Interviewer: What surface of the target does the binder cover?

Designer: A patch of helices and loops on a CdiI immunity protein domain-containing protein from Curtobacterium. Small and hydrophobic helical residues lie beside an aspartate-rich stretch. The structures and the effects of mutations we discuss are all computed, not measured.

Interviewer: The target's sequence is: MDFEALKARTPAISSILSGAFHQDWQDDWDSAEDVWRAAIDDAPSPQISQLDADSALLIEHLHTDADVLRFISVNASGFSPQLDAMREPRQWLRTLHARVQTRTDREGAL

The binder is a nanobody, numbered sequentially along its chain, and starts as: EVQLQASGGGFVQPGGSLRLSCAASGAIFSFGTLGWFRQAPGKEREFVSAIRISKETTHYYADSVKGRFTISRDNSKNTVYLQMNSLRAEDTATYYCAWYFVSGGRITESYWGQGTQVTVSS

Each step mutates the parent, the best design so far. What does F31R do in the binder's CDR1?

Designer: It scores far below the parent. F31 rests against the target's S15, I16, A20, W29 and A39, whereas the arginine variant has no reliable binding pose. A charge probably suits this largely nonpolar site poorly.

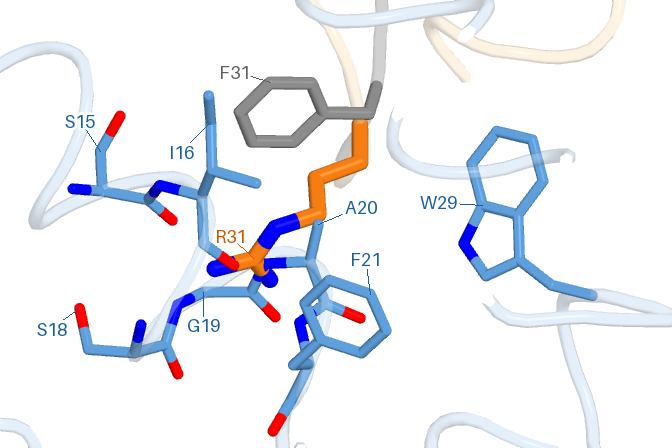
F31R overlaid on the parent's pose near target I16, A20 and W29, with the old side chain gray, the new one orange and target residues blue. Each close-up shows one of several predicted models, with close polar atoms joined by dashes; the description keeps to bonds found in a majority of the models.

Interviewer: And S54G, in CDR2?

Designer: Predicted affinity rises, making this the new parent. Serine lay against the target's D28, while glycine only grazes D28 and W29. Next door, the binder's K55 shifts its packing from target D28 to D30. Losing the side chain may let the loop settle more comfortably.

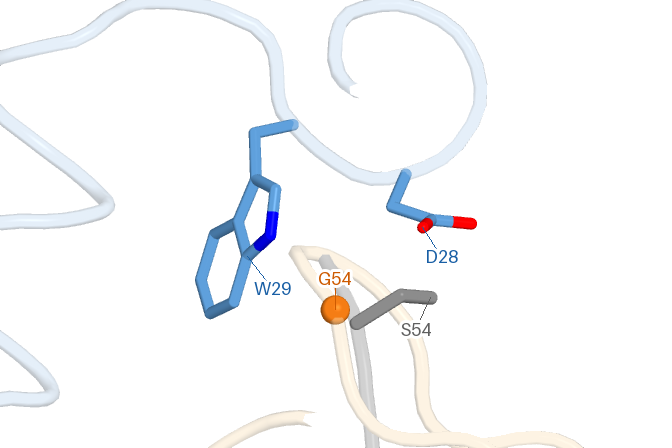
S54G beside target D28 and W29.

Interviewer: What about F31V with S103Y in CDR3?

Designer: The pair brings a large predicted loss. Valine keeps the target's A20 and A39 and adds W29 and A38, but gives up S15, I16 and G19. Tyrosine lies against target H22, Q23 and D24 without serine's hydrogen bond to D24, and the binder's G104 loses its own bond to D24. Either mutation could be responsible.

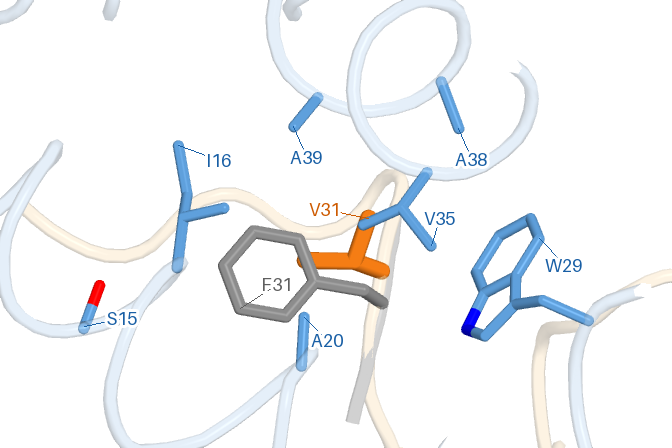
F31V among target I16, A20, W29, A38 and A39.

Interviewer: How does F31L fare alongside K55Y?

Designer: Far below the parent, with no dependable pose. Leucine keeps position 31 hydrophobic but changes its shape, and tyrosine cannot form lysine's salt bridge to the target's D30. Their effects can't be separated.

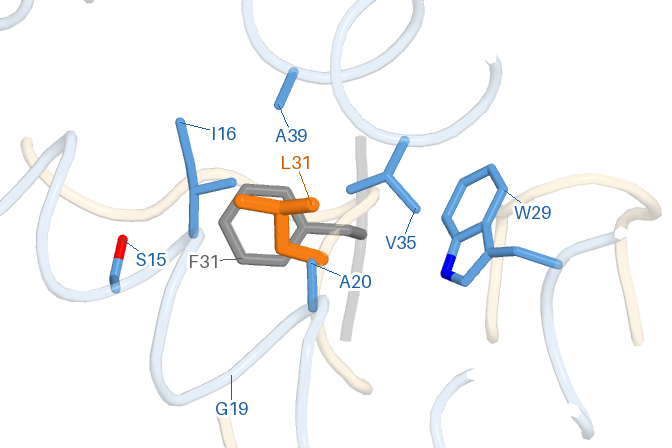
F31L overlaid on the parent's pose near target I16, A20 and A39.

Interviewer: What happens with A27V in CDR1?

Designer: It is predicted to diminish binding sharply. Alanine only brushes the target's Q47, and the valine's backbone makes a hydrogen bond to it, so the contacts don't explain the loss.

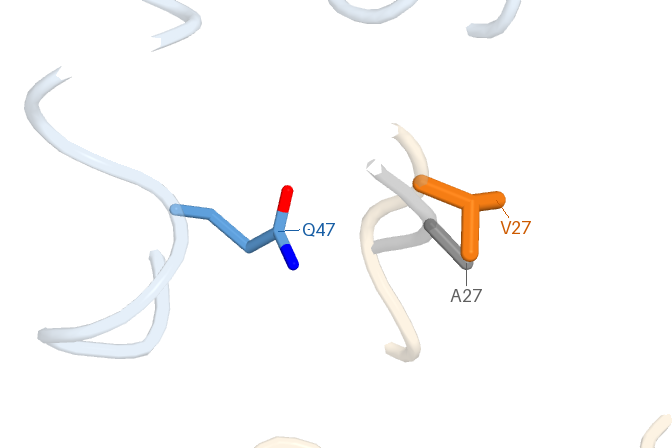
A27V next to target Q47.

Interviewer: And F101Y, in CDR3?

Designer: Predicted affinity falls steeply. F101 lies on the target's G19, where the lack of a side chain lets a flat ring approach the helix closely. With tyrosine, no convincing pose emerges, perhaps because the hydroxyl is hard to accommodate.

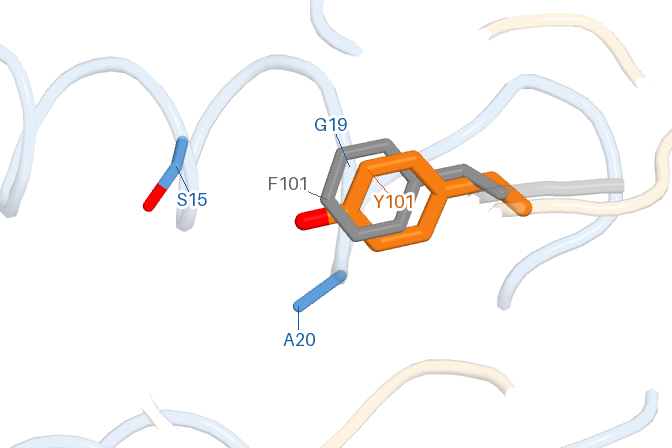
F101Y near target S15, G19 and A20.

Interviewer: What about F101L?

Designer: That is predicted to be very harmful. Leucine still touches the target's G19, but contacts shift elsewhere: the binder's G26 loses its hydrogen bond to Q47 and F31 leaves A39, while S30 picks up A39 and framework N78 bonds to Q47. Hydrophobicity alone seems insufficient here.

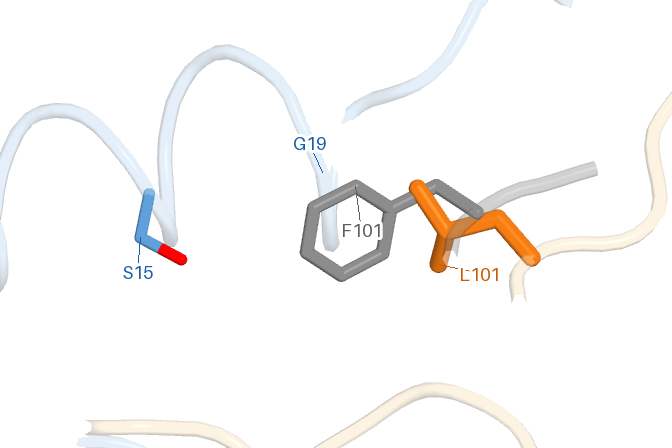
F101L beside target S15 and G19.

Interviewer: How do I28V in CDR1 and E109Q in CDR3 do together?

Designer: They score below the parent. The binder's I28 reaches the target's A12, I16, Q47 and L51, and the shorter valine keeps only Q47. Glutamine preserves glutamate's hydrogen bond to target S18. Lost packing is the more visible explanation, though removing the charge may matter too.

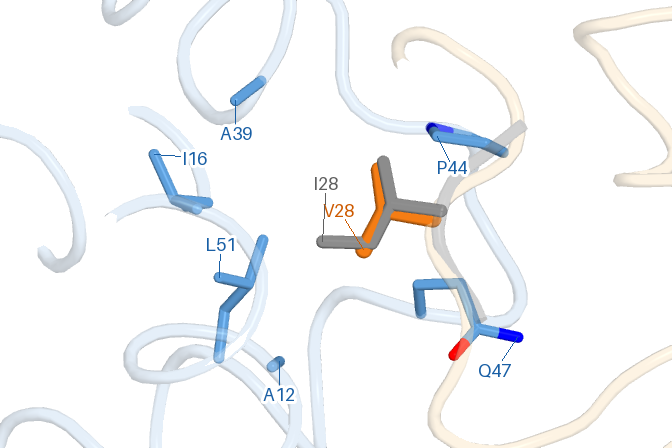
I28V near target A12, I16, Q47 and L51.

Interviewer: What does F101E do?

Designer: It gives a large predicted loss, and the binder can't be placed with confidence. A carboxylate replaces the ring over the target's G19, probably an unfavorable exchange on an already acidic surface.

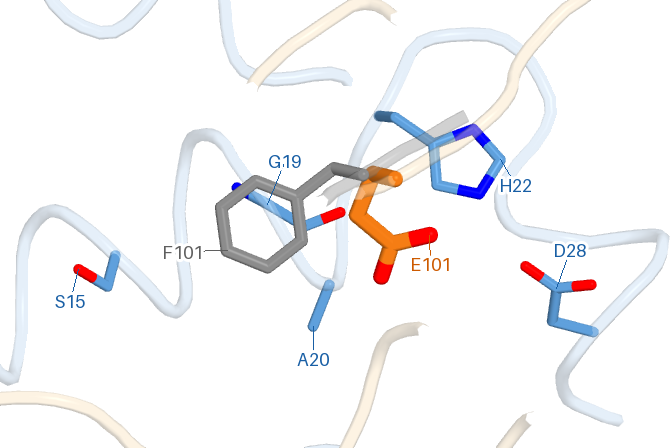
F101E near target G19, A20, H22 and D28.

Interviewer: And F101P?

Designer: This variant scores far below the parent and has no trustworthy pose. Proline removes the aromatic face from the target's G19 and restricts the binder's backbone, and either could hurt.

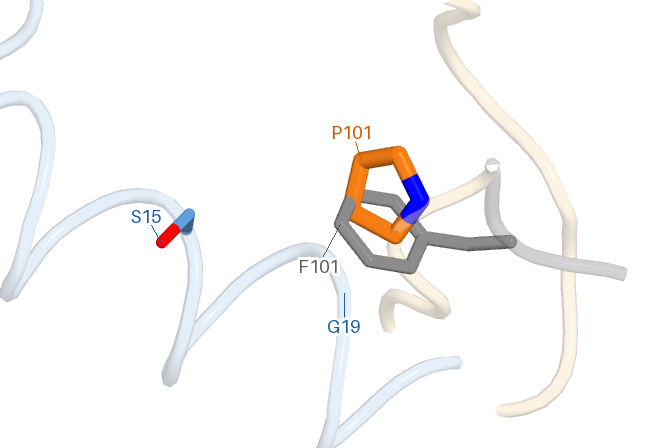
F101P overlaid on the parent's pose beside target S15 and G19.

Interviewer: What comes of G54R with S103T?

Designer: Predicted affinity drops sharply, leaving the pose uncertain. Arginine adds bulk where glycine skimmed the target's D28 and W29. Threonine adds a methyl where serine touched target H22 and bonded to D24. Crowding is plausible at either site.

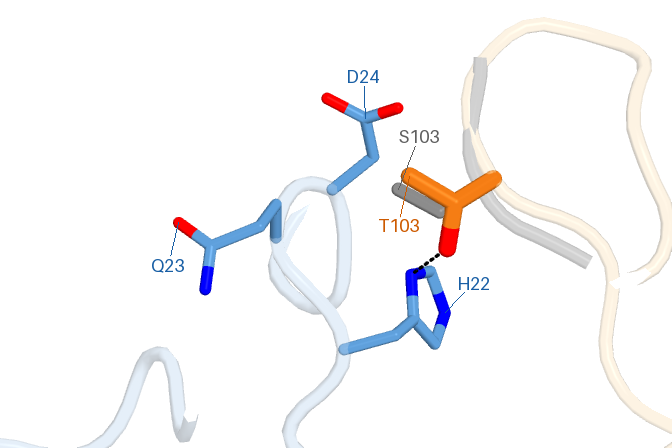
S103T near target H22, Q23 and D24.

Interviewer: How about V102T in CDR3?

Designer: It is predicted to be harmful. Valine and threonine are similar in shape, and both make only glancing contact with the target's H22, so the interface offers no clear reason.

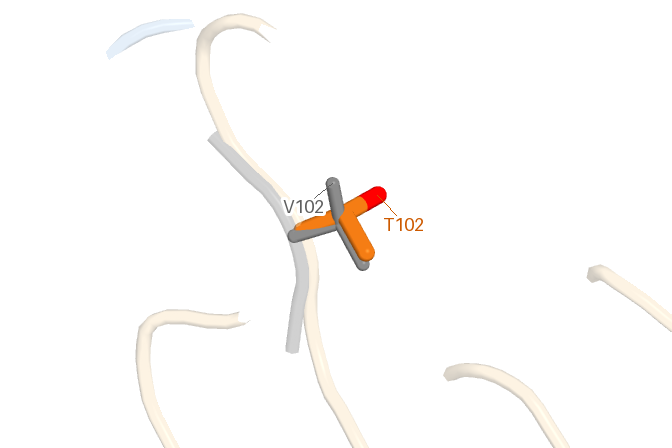
V102T, with no target residue close enough to be drawn.

Interviewer: And S30T in CDR1, combined with F101L?

Designer: Together they are predicted to diminish binding greatly. The binder's S30 hydrogen-bonds to the backbone of target A38, and threonine trades that for packing against A38, A39 and P44. Leucine stays on target G19, while the binder's I28 loses I16. Since F101L alone gives a large loss, this says little about threonine.

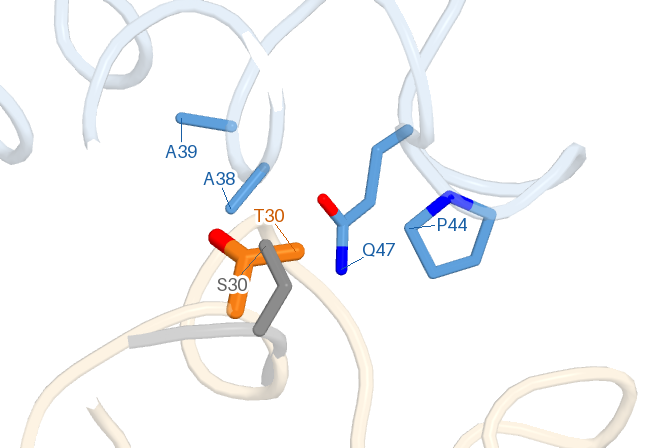
S30T beside target A38, A39 and P44.

Interviewer: What about F31I with K55S?

Designer: That is a predicted gain, and it becomes the parent. Isoleucine keeps the target's I16, A20 and A39, exchanging S15 and G19 for W29 and A38. Serine gives up the salt bridge to target D30 but retains the backbone hydrogen bond with D28, nestles against W29 and D30, and bonds to D34 and the D30 backbone. In CDR3, F101 now also reaches target A20, and V102 gains a backbone bond to H22. Neither mutation appears alone, so the credit belongs to the pair.

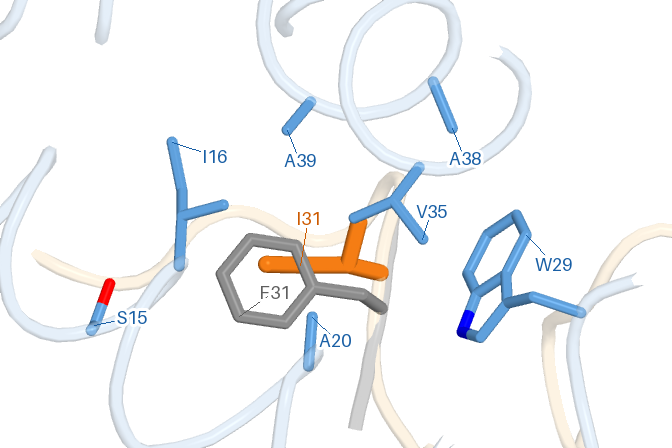
F31I among target I16, A20, W29, A38 and A39.

Interviewer: What does S103A do to this parent?

Designer: Predicted affinity falls. Alanine still touches the target's H22, but loses serine's hydrogen bonds to H22 and D24. That suggests the hydroxyl itself contributes.

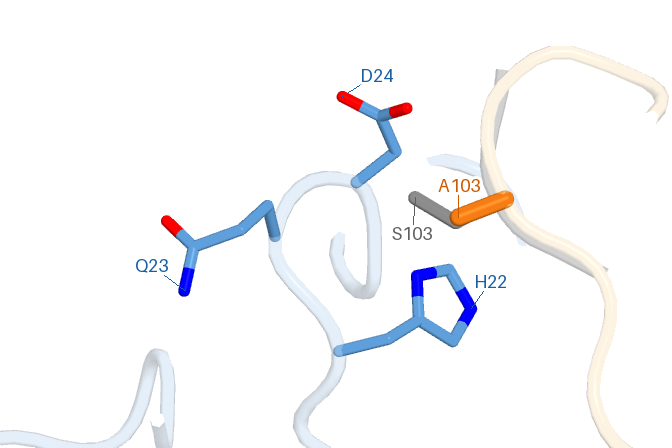
S103A near target H22, Q23 and D24.

Interviewer: And F101Y in this background?

Designer: It scores far below the parent. Tyrosine keeps the target's G19 and A20 and adds H22, but the binder's S103 loses its hydrogen bond to H22, and E109 no longer packs against target S18. The hydroxyl may disturb its neighbors' fit.

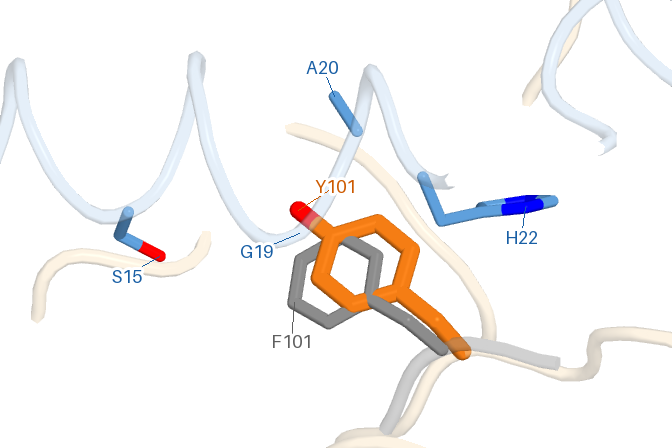
F101Y beside target G19, A20 and H22.

Interviewer: How about F29Y in CDR1 with F101K?

Designer: The predicted loss is large, and no reliable pose is found. The binder's F29 has only marginal contact with target P44, while lysine puts a charge where a ring covered G19 and A20. Earlier steps make position 101 the likelier cause, but this one doesn't isolate it.

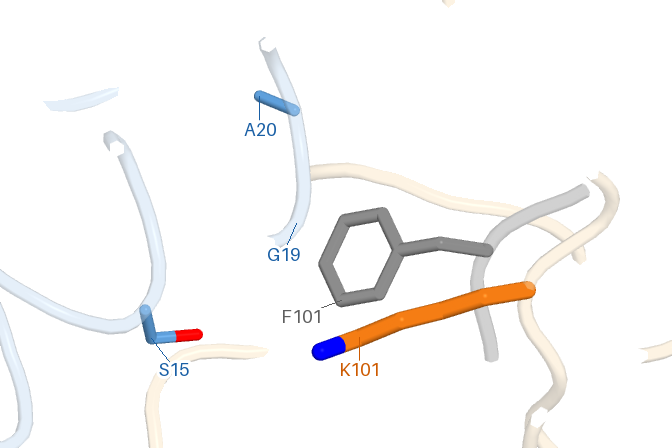
F101K near target S15, G19 and A20.

Interviewer: Which design comes out best overall?

Designer: The one carrying F31I, S54G and K55S, which scores above the start and has a confidently predicted interface. Its sequence is: EVQLQASGGGFVQPGGSLRLSCAASGAIFSIGTLGWFRQAPGKEREFVSAIRIGSETTHYYADSVKGRFTISRDNSKNTVYLQMNSLRAEDTATYYCAWYFVSGGRITESYWGQGTQVTVSS

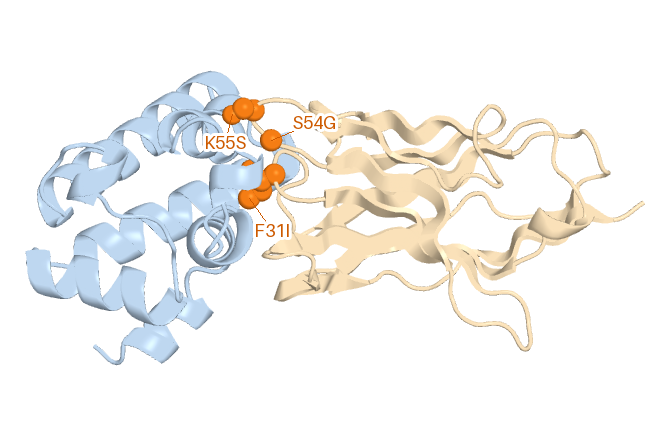
The final complex, with the target pale blue, the binder pale orange and side chains that differ from the start as orange spheres.

Interviewer: So what does this target want from a binder?

Designer: The predictions favor hydrophobic side chains of particular shapes on its helices. That means phenylalanine at binder position 101 over the target's G19 and A20, isoleucine at 28 against A12 and I16, and isoleucine at 31 among I16, A20, W29, A38 and A39, at least when paired with serine at 55.

Along the acidic stretch, they favor small residues: glycine at 54, serine at 55 bonding to target D30 and D34, and serine at 103 bonding to H22 and D24. The best design also keeps R52's salt bridge to target D28, S30's hydrogen bond to A38 and E109's to S18, though none is tested in isolation.

They argue against arginine at 31, losing the hydroxyl at 103, and every replacement tried at 101, even tyrosine. A27 and V102 are also best left as they are, since modest changes there bring predicted losses despite little contact with the target.